# Fitting a minibinder to the helical face of a MarR regulator

The surface covered by this binder was mostly helical, with nonpolar side chains lying among charged ones and a glycine-containing loop alongside. It belonged to a MarR family transcriptional regulator from Microbacteriaceae, which the 66-residue minibinder met with its second and third helices. All structures and binding outcomes described here came from computation, not measurement.

Target sequence: MDRLLTDSAGRLAFVIGQLTRRLRSARGGLSHSLLSTLVSVAKHGPLRLADLAQAELVSAPSITRLVAELEAQALVSRTPDPADGRASLIQVTDAGLEAVQVARRVRQQMVAELLEPLTADEVTSIEAALPALERLIEPR

Starting binder: SEEEEFDAALDEIERALDRGDPQEATRVYLQYYDAIKKRGTRAQIERLDRLGERIIAEAVRQWRAQ

Folding the sequences together gives this model.
């Protein structure tokens, strides 16, 4: 049991690393940090910079710079926090949601091309594994 | 006019794609996305959607060529 699990974990970790490398450009022209930040705002917003820094596990100067860049591209906007007039809430714009969808669709098509040389049986095996893989990424 | 501004933006997206620059095409696309979707003519909205598809296709094409 332990040897089989360790073997599978090593193979899975390698495949994930290689696929991540192959798909690095699937961000719709945004850096990894910008896209990750934008996705967090879309998922959790409206929210404060401090909450976003915590969600992204980055420093306050780093998140400030990332949000300023997203705001300059009109992908997020700021509004005053009604609970604290000295703070701002960050929210995604319609263009920000579209940017997330463009990146997602590029990644989907790249993966579809990686699947093309596989046999039907191989694709079926990957599909059968997806529910378990989806459980791996669920928050604790 | 706003109609002329939207046509110029759509032309610029197309020119960026024609020169193989999907990153610049995406920048202009997103810059005008909200305005065209809300206030564009049906023809402009349809053109925007087709250019969005071309952006995705060009990004994938360049990735394949690496």
């Amino acid at each position: 049991m332990d040897r089989l699990l360790t073997d599978s974990a090593g193979r899975l970790a390698f495949v994930i690393g290689q696929l991540t490398r192959r798909l690095r450009s699937a961000r719709g022209g945004l850096s990894h940090s910008l896209l990750s930040t934008l996705v967090s705002v879309a998922k959790h917003g409206p929210l404060r910079l401090a909450d976003l820094a915590q969600a992204e596990l980055v420093s306050a100067p780093s998140i400030t710079r990332l949000v300023a860049e997203l705001e300059a591209q009109a992908l997020v906007s700021r509004t005053p926090d009604p609970a604290d007039g000295r703070a701002s809430l960050i929210q995604v714009t319609d263009a920000g949601l579209e940017a997330v969808q463009v990146a997602r669709r590029v990644r989907q098509q790249m993966v579809a091309e990686l699947l093309e040389p596989l046999t039907a049986d191989e694709v079926t095996s990957i599909e059968a594994a997806l529910p378990a893989l989806e459980r791996l990424i669920e928050p604790r | 006019s706003e109609e002329e501004e939207f046509d110029a933006a759509l032309d610029e997206i197309e020119r960026a794609l024609d020169r193989g620059d999907p990153q610049e095409a995406t920048r202009v696309y997103l810059q005008y996305y909200d305005a065209i979707k809300k206030r564009g003519t049906r023809a402009q909205i349809e053109r925007l959607d087709r250019l969005g598809e071309r952006i995705i296709a060009e990004a994938v094409r360049q990735w394949r060529a690496q």

Each design made one swap in the running best, which at first was the starting binder.

## Helix 3 along the target

The first design, A59Y, enlarged a binder alanine that rested against target V106. Predicted affinity after the swap was sharply reduced. The variant could not be placed reliably on the target, so there were no contacts to explain the loss.

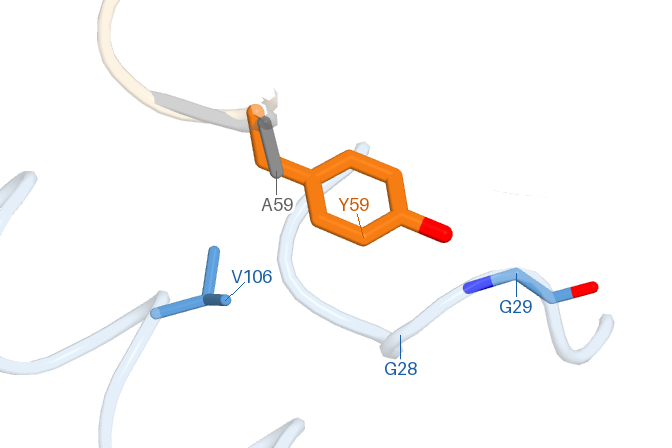
A59Y laid onto the earlier design's pose near target G28, G29 and V106, with the old side chain gray, the new one orange and target residues blue. Throughout, dashed lines are the polar contacts of just the one model drawn; the text counts only contacts that most of the models share.

W63Y replaced a binder tryptophan that hydrogen-bonded to the backbone of target R22 and lay against M110, E113 and L114. Carrying it, the binder was predicted to bind far worse than the running best. Tyrosine touched only R22 and M110 and made no hydrogen bond, suggesting that the site suited the larger indole ring and its NH donor.

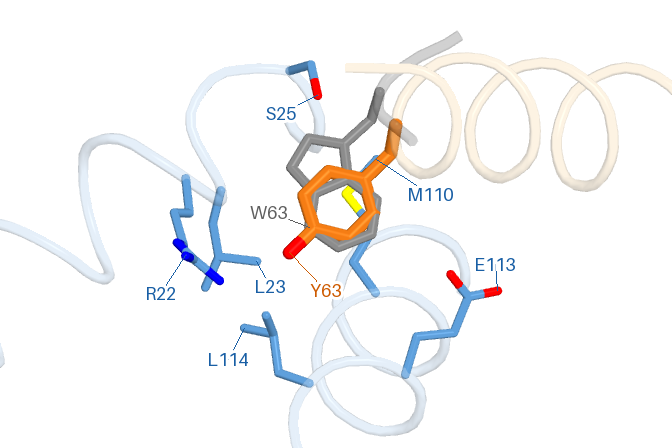
W63Y with target R22, M110, E113 and L114.

E53Q neutralized the binder's salt-bridge partner for target R105. Benchmarked against the running best, the variant ranked about equally for predicted binding. Q53 made no lasting contact, while binder V60 picked up target E113. The bridge appeared dispensable, and the starting binder remained the running best.

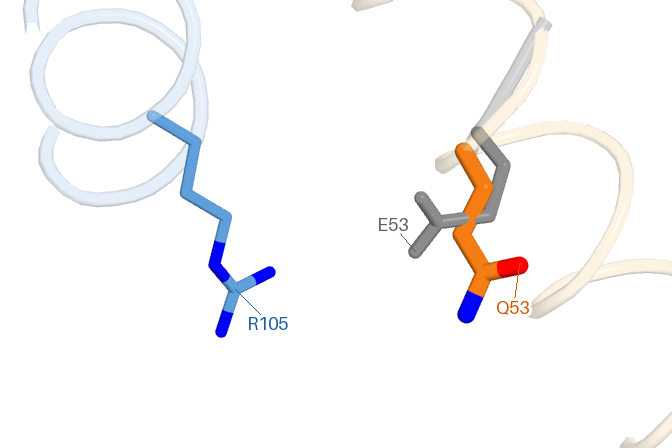
E53Q beside target R105.

## Helix 2 and the acidic patch

D34S removed a binder carboxylate that sat close to another, target D94. The design was a predicted improvement and became the running best. S34 hydrogen-bonded to the backbone of target A95, and binder V60 gained contact with V106. Exchanging charge repulsion for a hydrogen bond probably accounted for the gain.

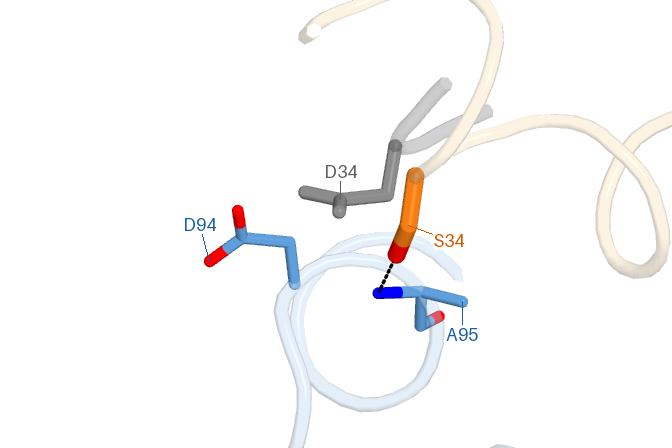
D34S with target D94 and A95.

Y29D replaced a binder tyrosine that both leaned on target E98 and hydrogen-bonded to it. With this swap, modelled affinity fell steeply. The aspartate put negative charge beside E98, and binder Y33 lost its own hydrogen bond to that glutamate. Repulsion likely compounded the loss of the ring.

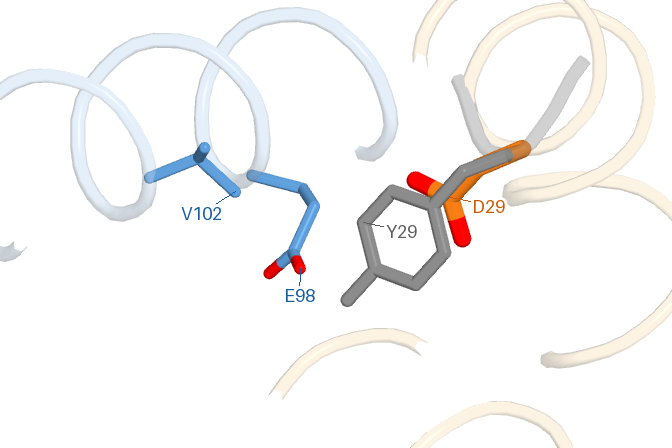
Y29D with target E98 and V102.

## Interface edges and nonpolar contacts

R64S shortened the helix 3 arginine that formed a salt bridge with target E113. Expected affinity afterward was essentially unchanged. Serine hydrogen-bonded to the same glutamate, so a neutral polar partner seemed sufficient. The swap was not carried forward.

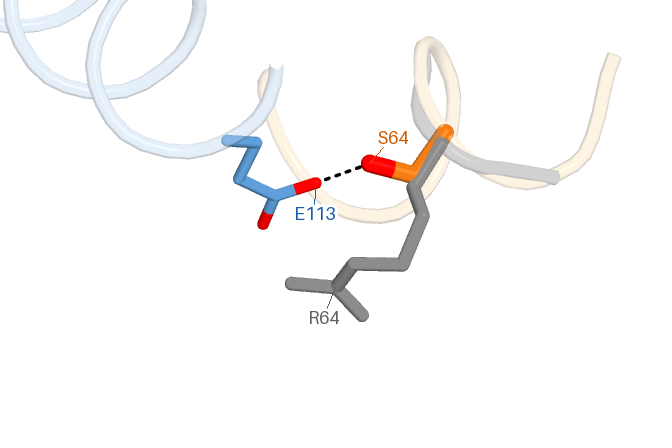
R64S beside target E113.

K38M changed a helix 2 lysine that only grazed target D94. Carrying it, the binder was predicted to bind like the running best. Methionine found no persistent partner, consistent with a position on the fringe of the interface.

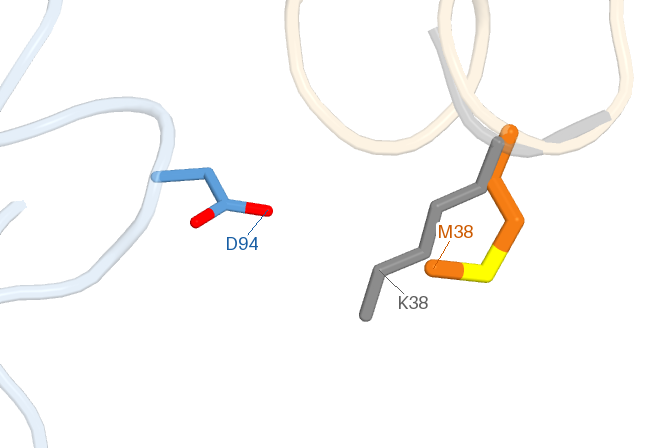
K38M near target D94.

V60L lengthened a helix 3 side chain lying against target V106 and Q109. Against the running best, this variant ranked about level for computed binding. Leucine kept Q109 and traded V106 for M110, apparently an even exchange, and valine was retained.

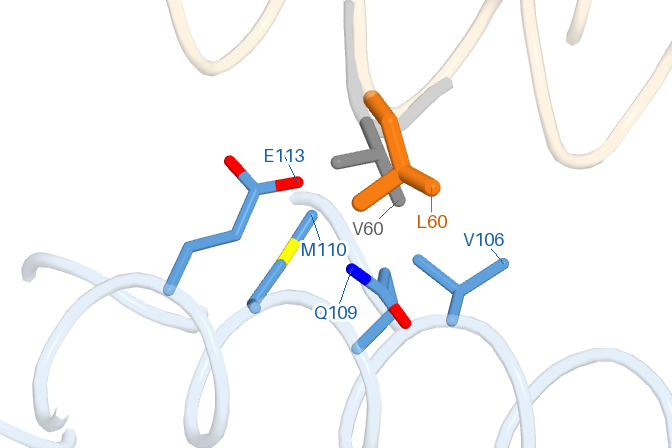
V60L among target V106, Q109, M110 and E113.

L30K put a charge on helix 2 where leucine nestled against target L75, E98 and A99. The prediction was a large regression from the running best. Lysine still touched L75 and A99 and added a hydrogen bond to target Q73, but no longer lay against E98. One hydrogen bond probably could not repay the cost of placing a charge in largely nonpolar surroundings.

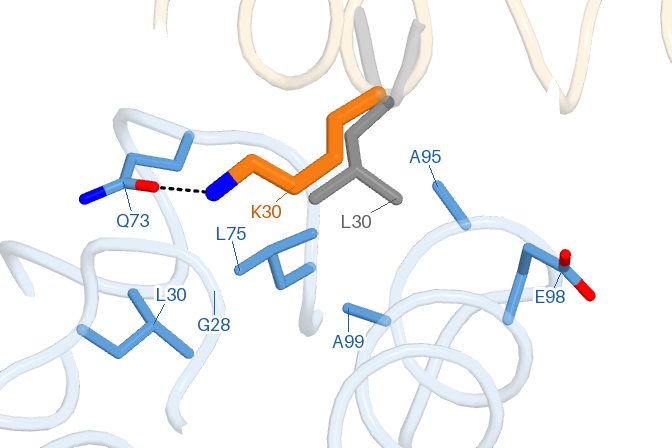
L30K with target Q73, L75, E98 and A99.

Y32H altered a helix 2 residue that had no regular contact with the target. With it, predicted affinity stayed about where it was. Histidine made no such contact either, so the target probably sensed little of the change.

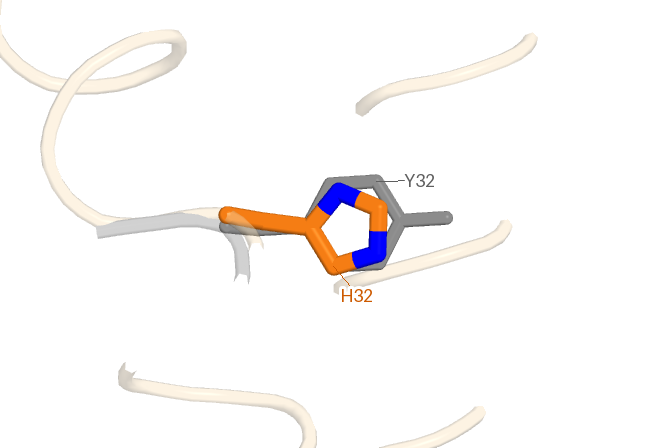
Y32H, with no target residue close enough to be drawn.

## Opposite R105 and E113

E53M placed a nonpolar chain where the binder's glutamate paired with target R105. Modelled affinity after the swap was reduced. M53 held no target contact, and three contacts elsewhere disappeared: binder Y33 with A95, V60 with V106, and W63 with E113. Because glutamine had given up the same bridge without penalty, these wider losses were the likelier cause.

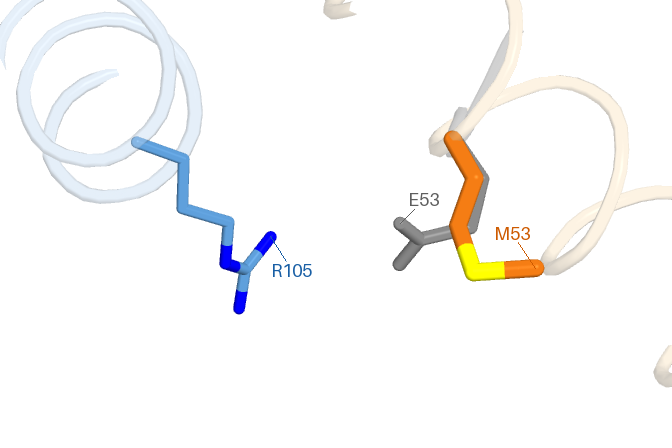
E53M beside target R105.

R64Y exchanged the binder's salt bridge to target E113 for an aromatic ring. Carrying it, the binder was expected to bind worse than the running best. Tyrosine lay against E113 without bonding to it. Arginine and serine had each offered the carboxylate a polar partner, which seemed to matter more than bulk.

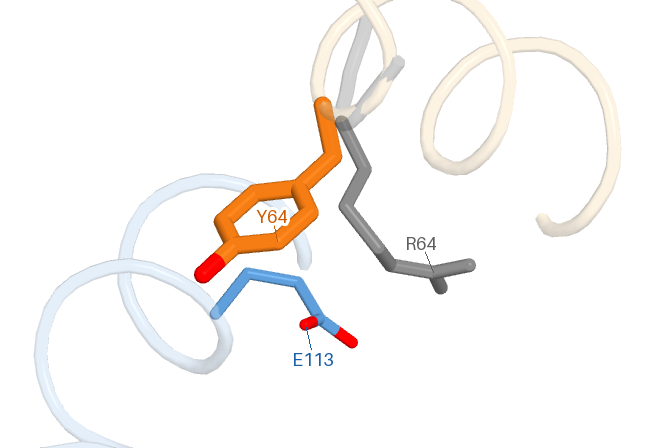
R64Y beside target E113.

E53Y brought a ring to the binder position that bridged to target R105. Benchmarked against the running best, it ranked lower for predicted binding. Y53 found no stable partner, and again binder V60 lost V106 and W63 lost E113. Bulky, less polar residues here may have disturbed the seating of helix 3.

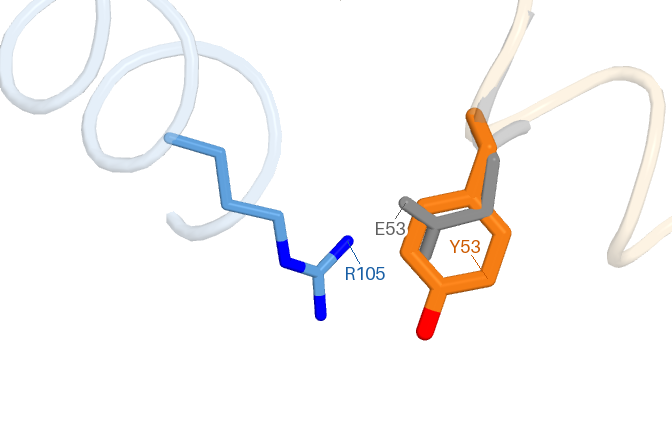
E53Y beside target R105.

## Around E98, V106 and the glycine loop

Y33S removed a helix 2 ring that covered target D94, A95 and E98 and hydrogen-bonded to E98. The design was predicted to fall far behind the running best. Serine scarcely reached E98, and binder V60 lost V106. Binder S34 now touched and hydrogen-bonded to D94, and binder K37 formed a salt bridge with E98, but these additions apparently could not replace the tyrosine's broad coverage.

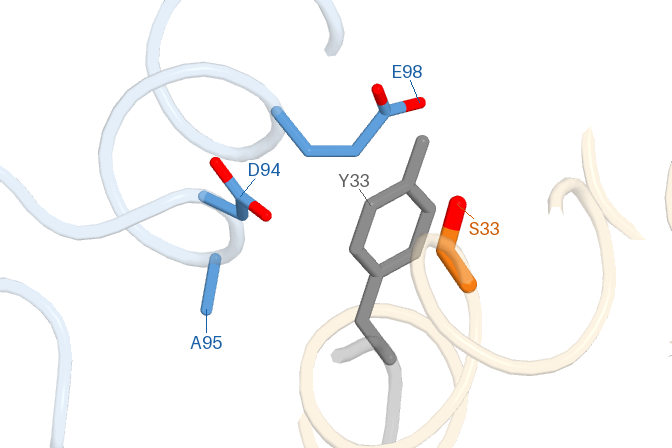
Y33S with target D94, A95 and E98.

A59F enlarged the binder alanine that rested on target V106. With this swap, predicted affinity rose, and the design became the running best. Phenylalanine kept V106 and extended to target G28 and G29, although binder V60 lost its own V106 contact. Glycines leave their backbone exposed, plausibly offering a flat surface for the ring. Tyrosine may have fared so differently because its hydroxyl could not be accommodated, but it was tried before D34S, so the comparison was imperfect.

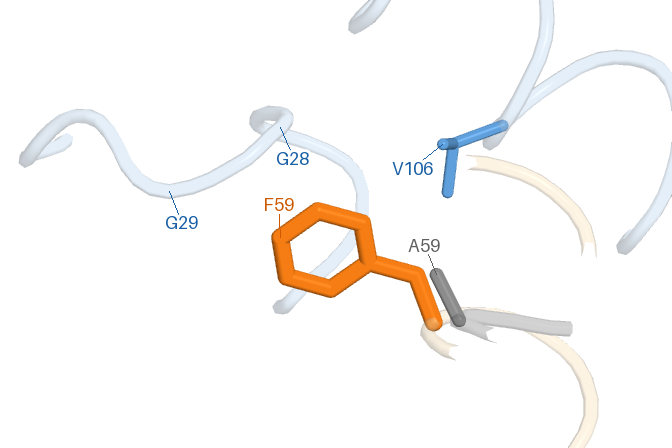
A59F with target G28, G29 and V106.

T26I changed a helix 2 threonine that just brushed target G28. Computed affinity afterward was about the same. Isoleucine settled against G28 and V102, and binder V60 regained V106, while Y33 lost A95. The gains and loss may have cancelled, and the swap was not kept.

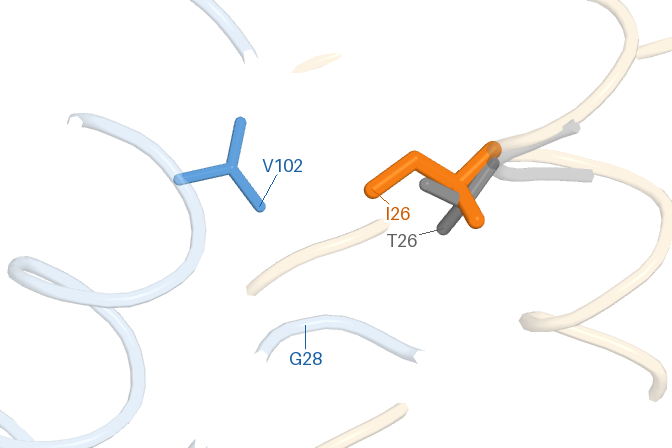
T26I with target G28 and V102.

I56M replaced a branched helix 3 residue lying against target R105 and V106. Carrying it, the binder was predicted to bind worse than the running best. Methionine kept both contacts and added V102, so the contacts did not explain the decline. Its more flexible chain may have cost more to hold in place.

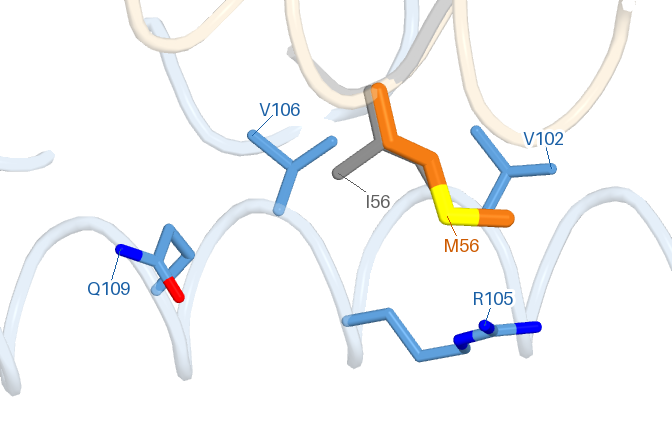
I56M with target V102, R105, V106 and Q109.

E53T put a small polar residue in place of the binder's partner for target R105. Against the running best, it ranked about equally for predicted binding. Like glutamine, threonine gave up the bridge and made no lasting contact, again suggesting that polarity mattered more than charge. Glutamate was retained.

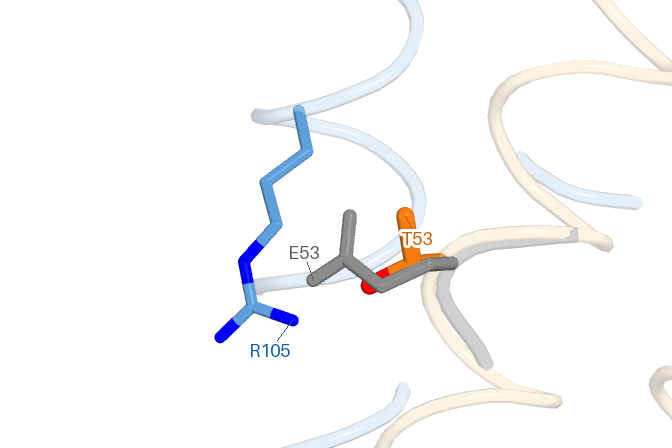
E53T beside target R105.

## What the target surface asked of a binder

The best design overall carried D34S+A59F. It was predicted to bind far better than the starting binder, with a confidently modelled interface.

Final binder: SEEEEFDAALDEIERALDRGDPQEATRVYLQYYSAIKKRGTRAQIERLDRLGERIIAEFVRQWRAQ

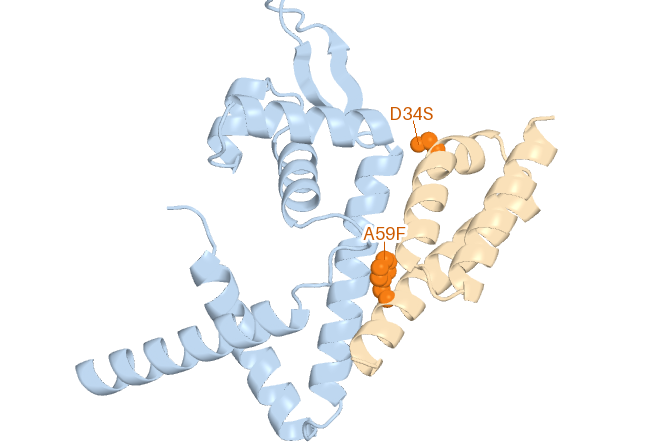
The final complex, with the target pale blue, the binder pale orange and the side chains that differ from the start shown as orange spheres.

On binder helix 2, the predictions favored tyrosines at 29 and 33 to cover and hydrogen-bond to target E98, a nonpolar leucine at 30 against L75 and A99, and a small neutral serine at 34 near D94. On helix 3, they favored isoleucine at 56 against R105 and V106, phenylalanine at 59 between V106 and the glycine loop, and tryptophan at 63, spanning the R22 backbone, M110, E113 and L114.

Binder positions 53 and 64 did best with polar side chains, though neither needed its salt bridge. Positions 26, 32, 38 and 60 each tolerated the one alternative tried. The predictions disfavored acids facing target D94 or E98, lysine at binder position 30, smaller residues at 33 or 63, methionine at 56, tyrosine at 59, and bulky, less polar side chains at 53 or 64.